# A nanobody on the surface of a nucleotide pyrophosphohydrolase

The target is a nucleotide pyrophosphohydrolase, and the surface the nanobody covers is mostly helical. Glutamates and aspartates crowd one side, while the other mixes hydrophobic side chains with lysines. In the starting design, CDR2 faces the acids and CDR3 lies across the more hydrophobic part.

Target sequence: MRHYGELEALVIAWAAQKGILENGTPRAQAMKTWEETDELITAIENDNREEVIDALGDILVTIIIQAEMQGLKLVDCLESAYNVIAKRTGKMVDGQFVKDK

Starting nanobody: QVQLVESGGGLVQTGDSLRLSCAASGRTLSEYSMGWFRQAPGKERELVAAIRARRGRTYYADFAKGRFTISRDNAKNMLYLRMSSLKPEDTAVYYCAAADEHFSMLVREQYTYWGQGTQVTVSS

Folding the sequences together gives this model.
Amino acid sequence: MRHYGELEALVIAWAAQKGILENGTPRAQAMKTWEETDELITAIENDNREEVIDALGDILVTIIIQAEMQGLKLVDCLESAYNVIAKRTGKMVDGQFVKDK
Amino acid sequence: QVQLVESGGGLVQTGDSLRLSCAASGRTLSEYSMGWFRQAPGKERELVAAIRARRGRTYYADFAKGRFTISRDNAKNMLYLRMSSLKPEDTAVYYCAAADEHFSMLVREQYTYWGQGTQVTVSS
């Protein structure tokens, strides 16, 4: 199994080869992320494990490509988000995380 | 290379139904996200309905919901748009289009292959 960083670089190279980076836009790529998330919902509703795996990978591919379009390192975006959630407090209520304050 | 040819347009009356067909050649339609677009005089080409590659999840523009149905027959390599309760506002040239599955089916500019269009005219 390849490391995440290697897979990320391969996805970016693939997207360039397919013309996605040249012919796409950040907004169009975000619409693709929405489409893949909708596929994940369908896979969950159908209890289809293989399609869940595919949908999760596809969502991540669209996010990697979006970060490249924005000139961002995706890991920096993730670290920023983690720094916020690591400080957050709260508890589970009715199956949802409810923040304190 | 995919070639798309629309048919089934014509002059109809308000309230009528009409079924548009799109024949594809060169490649199998199920590998593409497919869309129906329309363009009225003086207006931009707009998405009417789309069907996703592989699993066939559908999308409809607000004006089409409840009146139009997109469908695909993979065995015949055909895409369809059934239009009911037609209004004069539906008067337009209707286009069949295909997009690579890795592009968004909701973004007109990502559709690579286009038919030549078929005219639908709905009279009062």
């Amino acid at each position: 199994m390849r490391h995440y960083g290697e897979l990320e670089a391969l996805v970016i190279a693939w997207a360039a080869q397919k013309g996605i980076l040249e012919n796409g836009t950040p907004r169009a790529q975000a619409m693709k992320t929405w489409e893949e998330t909708d596929e994940l919902i369908t896979a969950i509703e159908n209890d289809n494990r293989e399609e869940v795996i595919d949908a999760l990978g596809d969502i991540l591919v669209t996010i990697i490509i979006q970060a490249e379009m924005q000139g961002l390192k995706l890991v920096d975006c993730l670290e920023s988000a983690y720094n916020v959630i690591a400080k957050r407090t709260g508890k589970m209520v009715d199956g949802q995380f409810v923040k304190d304050k | 290379q995919v070639q798309l040819v629309e048919s089934g347009g014509g002059l109809v009356q308000t309230g009528d139904s009409l079924r548009l067909s799109c024949a594809a050649s060169g490649r199998t339609l199920s590998e593409y996200s497919m869309g129906w677009f329309r363009q009225a005089p003086g207006k931009e080409r707009e998405l009417v309905a789309a069907i996703r590659a592989r699993r066939g999840r559908t999308y409809y523009a607000d004006f089409a919901k409840g009146r139009f149905t997109i469908s695909r027959d993979n065995a015949k390599n055909m895409l369809y748009l059934r239009m009911s309760s037609l209004k004069p506002e539906d008067t337009a040239v209707y286009y069949c289009a295909a997009a690579d599955e890795h592009f968004s089916m909701l973004v007109r500019e990502q559709y690579t292959y286009w038919g030549q269009g078929t005219q639908v005219t709905v009279s009062s």

Residues are numbered sequentially along each chain, not by an antibody scheme. All structures and outcomes here are computed predictions, with no binding measurements behind them. Each variant is made from the incumbent, the best design so far, and compared with it. Mutations are always in the binder.

## The tryptophan patch and the acidic cluster

The first mutation is H102→Q, in CDR3, where the histidine packs against target W14. The variant is predicted to bind about as well as the incumbent, which stays. Glutamine touches target I20 instead, and binder L106 gains a backbone hydrogen bond to target E35. One modest contact appears to have been traded for another.

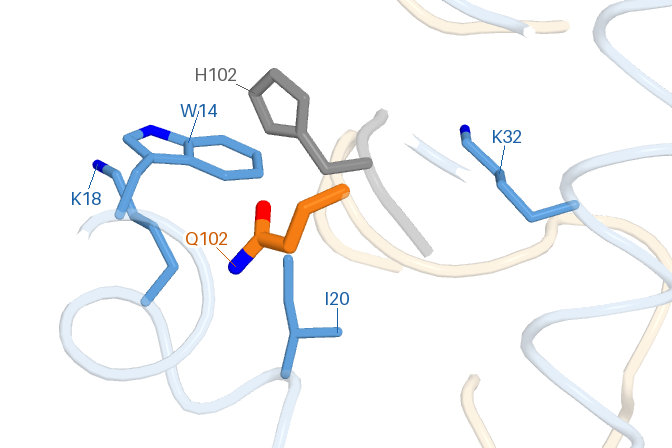
H102→Q near target W14, K18 and I20, with the old side chain in gray, the new one in orange and target residues in blue. Only one of the repeated predictions is pictured each time, with dashes for its possible hydrogen bonds; the description keeps to bonds found in a majority of the models.

R54→K changes a CDR2 arginine that only grazes target D58. Relative to the incumbent, it is predicted to favor complex formation, and it is carried forward. Lysine forms salt bridges with both target E36 and D58. The charge is the same, so the gain probably comes from placement: a compact amino group may fit between these acids more easily than arginine's broad tip.

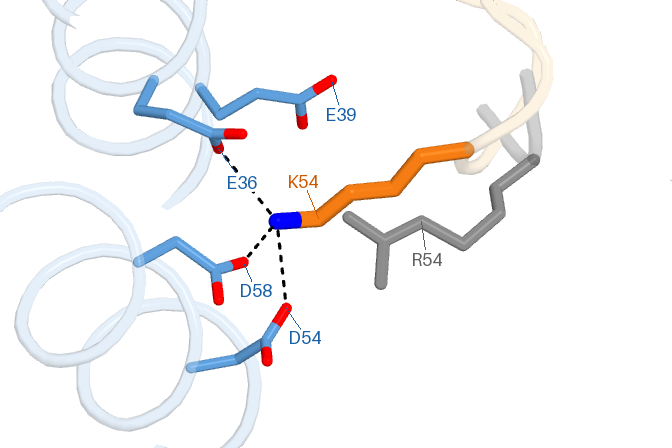
R54→K among target E36, E39, D54 and D58.

Next door, R55→E reverses the charge of a residue that packs on target E51 and forms salt bridges with target E39, E51 and D54. The predicted consequence for binding is a loss. Glutamate sits close to the like charge of target E39, and binder K54 loses both its bridges. Repulsion probably unsettles the neighboring residue as well as the mutated one.

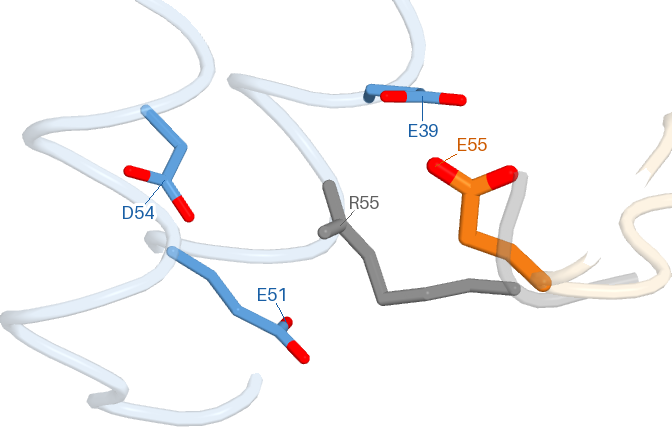
R55→E beside target E39, E51 and D54.

## CDR3 along the helix that carries target E35

S104→D replaces a CDR3 serine that hydrogen-bonds to target E35. The variant is likely a far poorer binder than the incumbent, by prediction. It settles into no reliable pose, so its contacts cannot be read. A plausible cause is that a small hydrogen-bond donor has become a negative charge facing another.

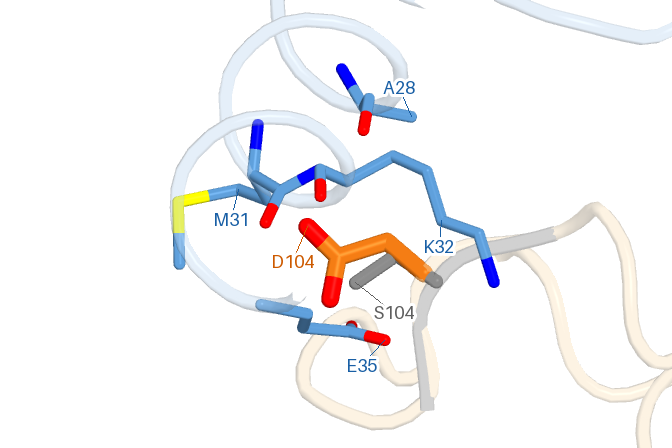
S104→D laid onto the earlier design's pose, near target M31, K32 and E35.

Q110→R alters a CDR3 glutamine that rests against target A28. Compared with the incumbent, it is predicted to disfavor the complex strongly. Again no trustworthy pose emerges. Arginine may be too long for this spot, or may disturb the loop, but there are no contacts to decide the matter.

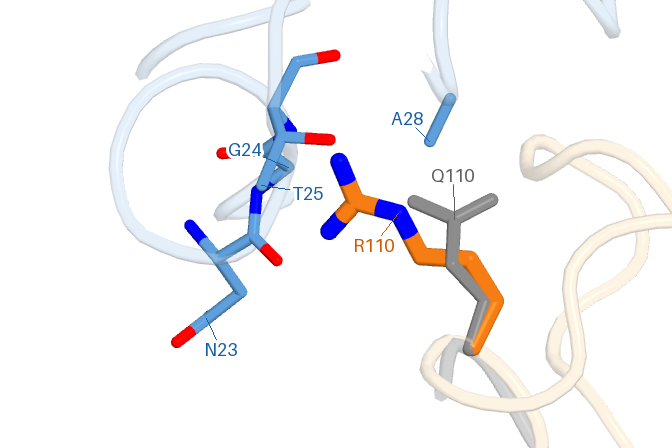
Q110→R laid onto the earlier design's pose, near target G24, T25 and A28.

S104→R puts a positive charge in place of the serine that bonds to target E35. The computed effect on binding is a large loss, and the variant has no dependable pose. Since both charges fare badly here, repulsion cannot be the whole explanation. The site probably needs a small, neutral side chain.

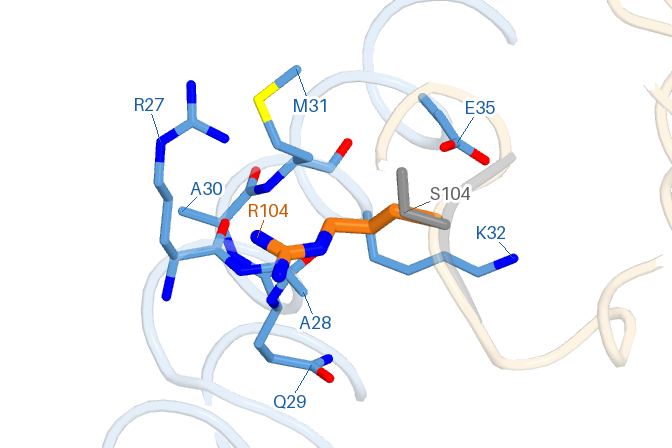
S104→R laid onto the earlier design's pose, near target A28, M31, K32 and E35.

One variant combines R57→I with L106→F. In CDR2, R57 forms a salt bridge with target D38, packs on target E39 and hydrogen-bonds to target T42; in CDR3, L106 packs on target M31 and E35. The pair is expected to make a much weaker binder than the incumbent. The model cannot place it with confidence. Isoleucine cannot supply arginine's polar bonds and phenylalanine may crowd the helix, but their effects cannot be separated.

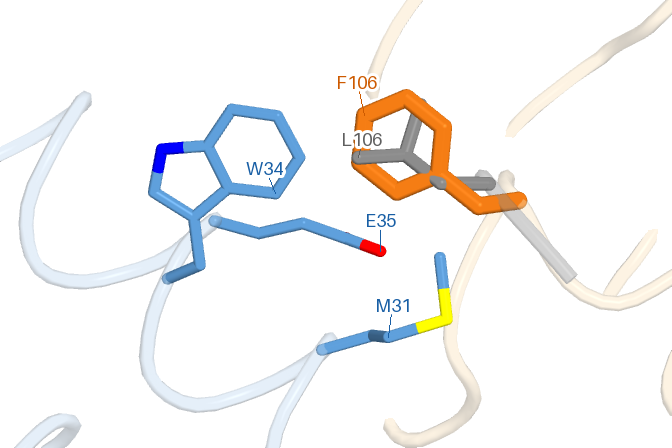
L106→F beside target M31, W34 and E35.

## Around target W14

H102→Y returns to the histidine that packs on target W14. Relative to the incumbent, the model favors this complex, and the tyrosine is kept. It holds on to target W14 and also packs on target K18 and I20. Histidine and glutamine each reach only one of these residues, so the larger ring probably helps by spanning the patch, including the hydrocarbon stretch of the lysine.

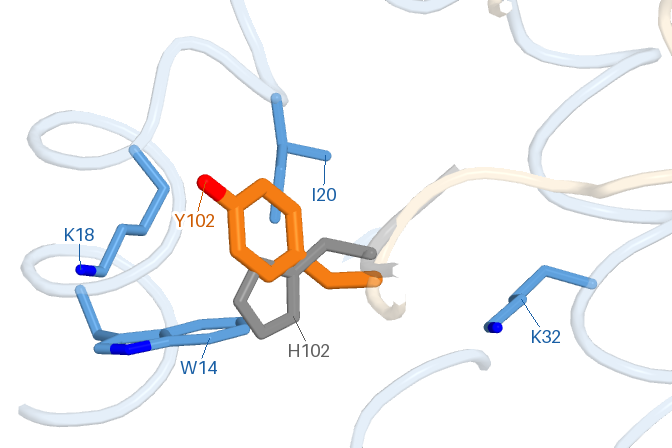
H102→Y with target W14, K18, I20 and K32.

Y102→W enlarges the ring that now touches target W14, K18 and I20. The predicted result is a loss in binding, so tyrosine stays. Tryptophan keeps target W14 but leaves the other two for target D58 and V61. Binder D100 gains a salt bridge with target K18, while binder F103 loses its backbone hydrogen bond to target K32. Fit to the patch seems to matter more than ring size.

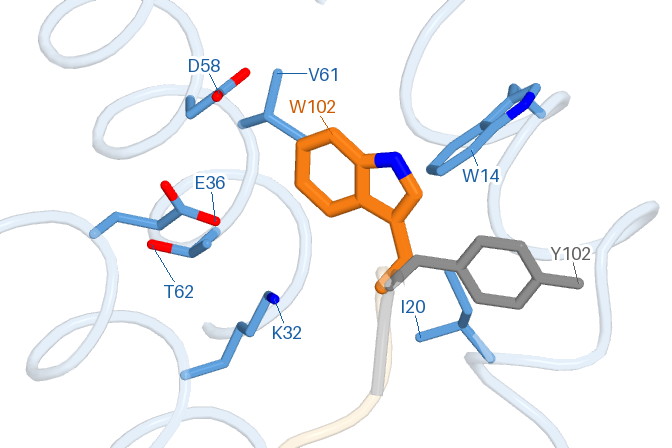
Y102→W with target W14, I20, D58 and V61.

## Target E35 and its neighbors

T28→S and M105→A come together. T28, in CDR1, has no lasting contact with the target, and M105, in CDR3, bonds to target E35 through its backbone. The variant is predicted to be a better binder than the incumbent, and both mutations are carried forward.

S28 also makes no steady contact, and A105 keeps the backbone bond. The differences lie elsewhere: binder R52 gains packing and a salt bridge with target E35, and binder Y59 packs on target W34. Binder K54 stops packing on target E39, and binder F103 loses its backbone bond to target K32. Removing methionine's bulk may let CDR2 settle closer, but neither mutation is tested alone, so neither can take the credit.

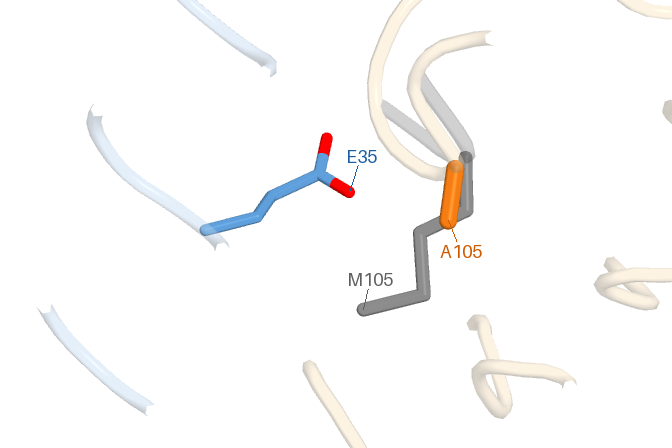
M105→A beside target E35.

R52→N and R57→K change two CDR2 arginines. R52 packs on target E35 and forms salt bridges with target E35, E36 and E39, though it lies near the positive target K32. R57 packs and pairs with target D38 and hydrogen-bonds to target T42. Against the incumbent, the combination is predicted to disfavor complex formation.

K57 reproduces the arginine's contacts, whereas N52 makes only a hydrogen bond to target E39. Binder Y59 also stops packing on target D38. The lost bridges at position 52 are the likelier cause, although this variant does not isolate them.

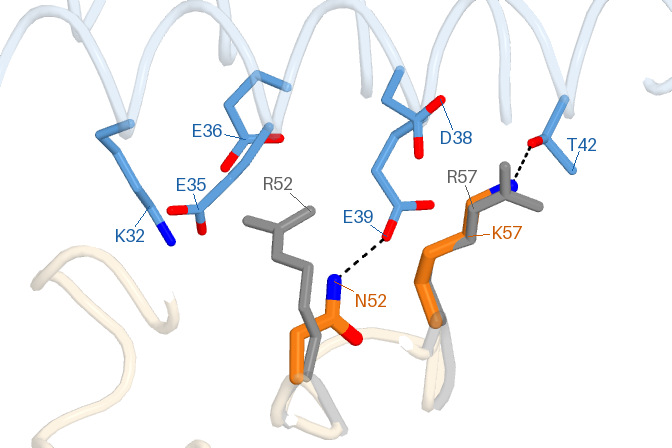
R52→N and R57→K with target K32, E35, E36, D38, E39 and T42.

L106→G removes a side chain that packs on target M31, W34 and E35. The modelled consequence is weaker binding. Glycine offers only a backbone hydrogen bond to target E35, and binder Y59 shifts its packing from target D38 to E35. That probably cannot make up for uncovering a hydrophobic surface, and glycine may also loosen the loop.

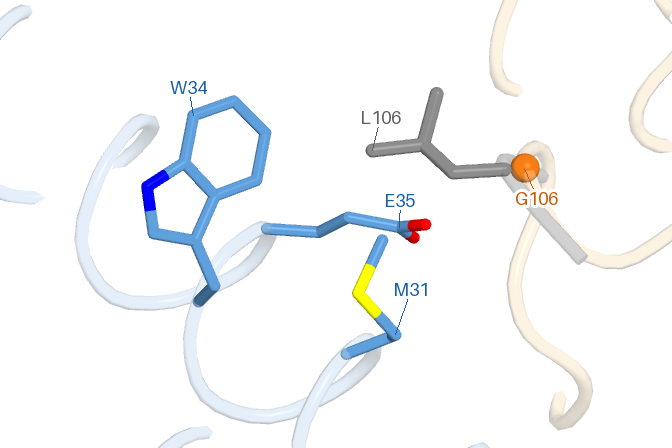
L106→G beside target M31, W34 and E35.

## The acids near target E51

R55→S shortens the arginine that packs on target E51 and forms salt bridges with target E51 and D54. The variant is expected to be a poorer binder than the incumbent. Serine hydrogen-bonds to target E39, and binder F103 regains its backbone bond to target K32, but binder K54 loses its bridge to target E36. With a neutral residue faring worse too, the site seems to need positive charge and reach, beyond merely avoiding repulsion.

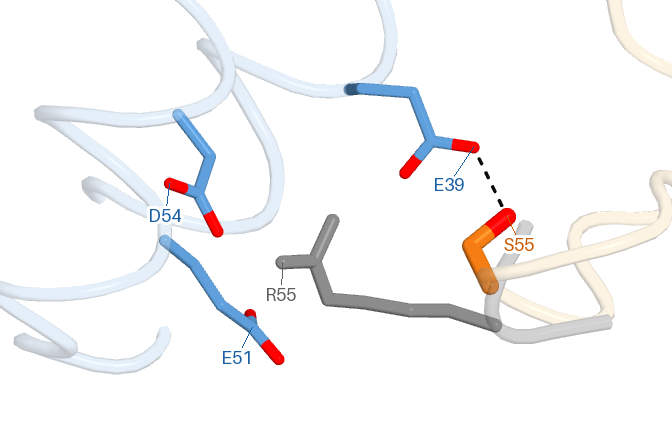
R55→S near target E39, E51 and D54.

K54→Y and R55→W put aromatic rings in place of the lysine paired with target E36 and D58 and the arginine paired with target E51 and D54. Relative to the incumbent, the model strongly disfavors this complex. Y54 finds no stable contact, W55 only packs on target E51, and binder Q110 slips off target A28. The blame cannot be divided, but together the rings leave these acids without their charged partners, which likely explains the drop.

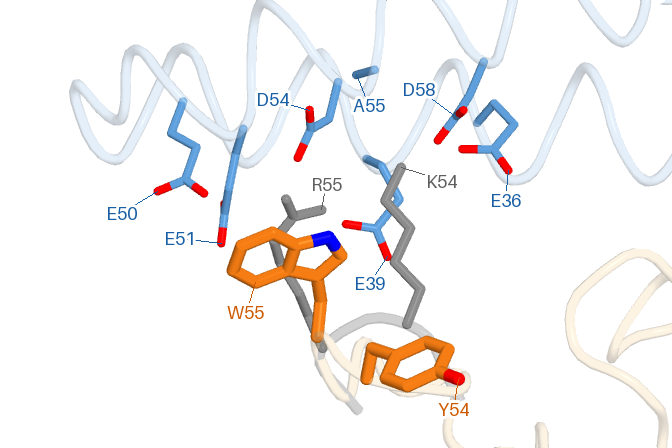
K54→Y and R55→W among target E36, E51, D54 and D58.

## Where CDR3 meets target E35

S104→R is now made in the current incumbent, whose serine still hydrogen-bonds to target E35. The predicted effect on complex formation is a large loss.

This time there is a pose, but it has shifted. R104 packs on target E35 and forms salt bridges with target E35, D38 and E39. Binder R52 gives up target E35 and leaves the vicinity of target K32, and both it and binder R55 now pair with target D58. The long side chain seems to fit only by displacing the nanobody, so even new salt bridges can accompany a worse design.

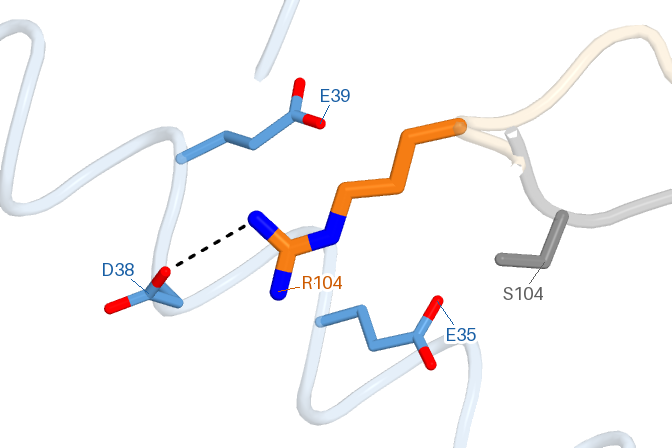
S104→R with target E35, D38 and E39, the old binder laid onto the new pose.

A105→H adds a ring to a residue whose contact is a backbone bond to target E35. The variant is predicted to bind far more weakly than the incumbent. Histidine keeps that bond and adds another hydrogen bond and packing with target E35, while binder F103 regains its bond to target K32. However, binder R52 loses its packing and salt bridge with target E35, and binder Y59 leaves target D38. Histidine probably competes with R52 for the glutamate, as methionine may have done more mildly.

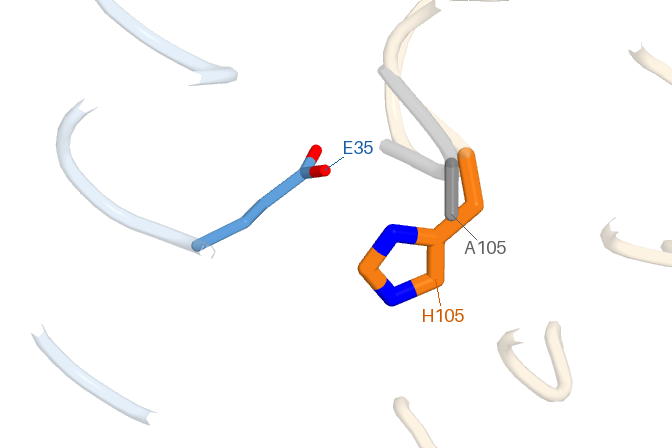
A105→H beside target E35.

## What the target wants from a binder

The best design carries T28→S, R54→K, H102→Y and M105→A. It is predicted to bind far better than the starting nanobody, and its modelled interface is of moderate confidence.

Best design: QVQLVESGGGLVQTGDSLRLSCAASGRSLSEYSMGWFRQAPGKERELVAAIRAKRGRTYYADFAKGRFTISRDNAKNMLYLRMSSLKPEDTAVYYCAAADEYFSALVREQYTYWGQGTQVTVSS

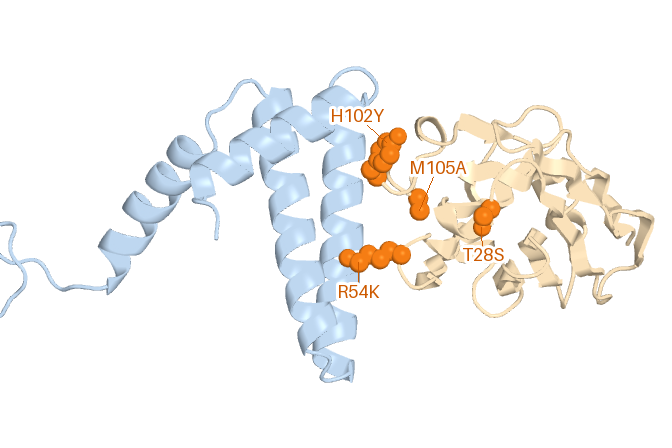
The whole final complex, with the target in pale blue, the binder in pale orange and the side chains that differ from the start as orange spheres.

On the acidic side, the predictions favor well-placed positive charges in CDR2. Binder R52 pairs with target E35, E36 and E39, binder K54 with target E36 and D58, and binder R55 with target E51 and D54. Binder R57, alongside Y59, holds target D38. Every variant that removes one of these charges fares worse, though only position 55 is tested that way alone.

On the hydrophobic side, they favor tyrosine at 102 to span target W14, K18 and I20, and leucine at 106 to cover target M31 and W34. Binder F103, V107 and Q110 complete the packing on target I20, M31 and A28. Between the two sides, small residues appear to suit target E35: serine at 104 and, less certainly, alanine at 105.

The predictions argue against acidic, neutral or aromatic replacements for the CDR2 charges, against aspartate or arginine at 104, and against histidine at 105. They also disfavor tryptophan at 102, glycine at 106 and arginine at 110. Above all, they warn against gaining a contact at one position by displacing a well-placed neighbor.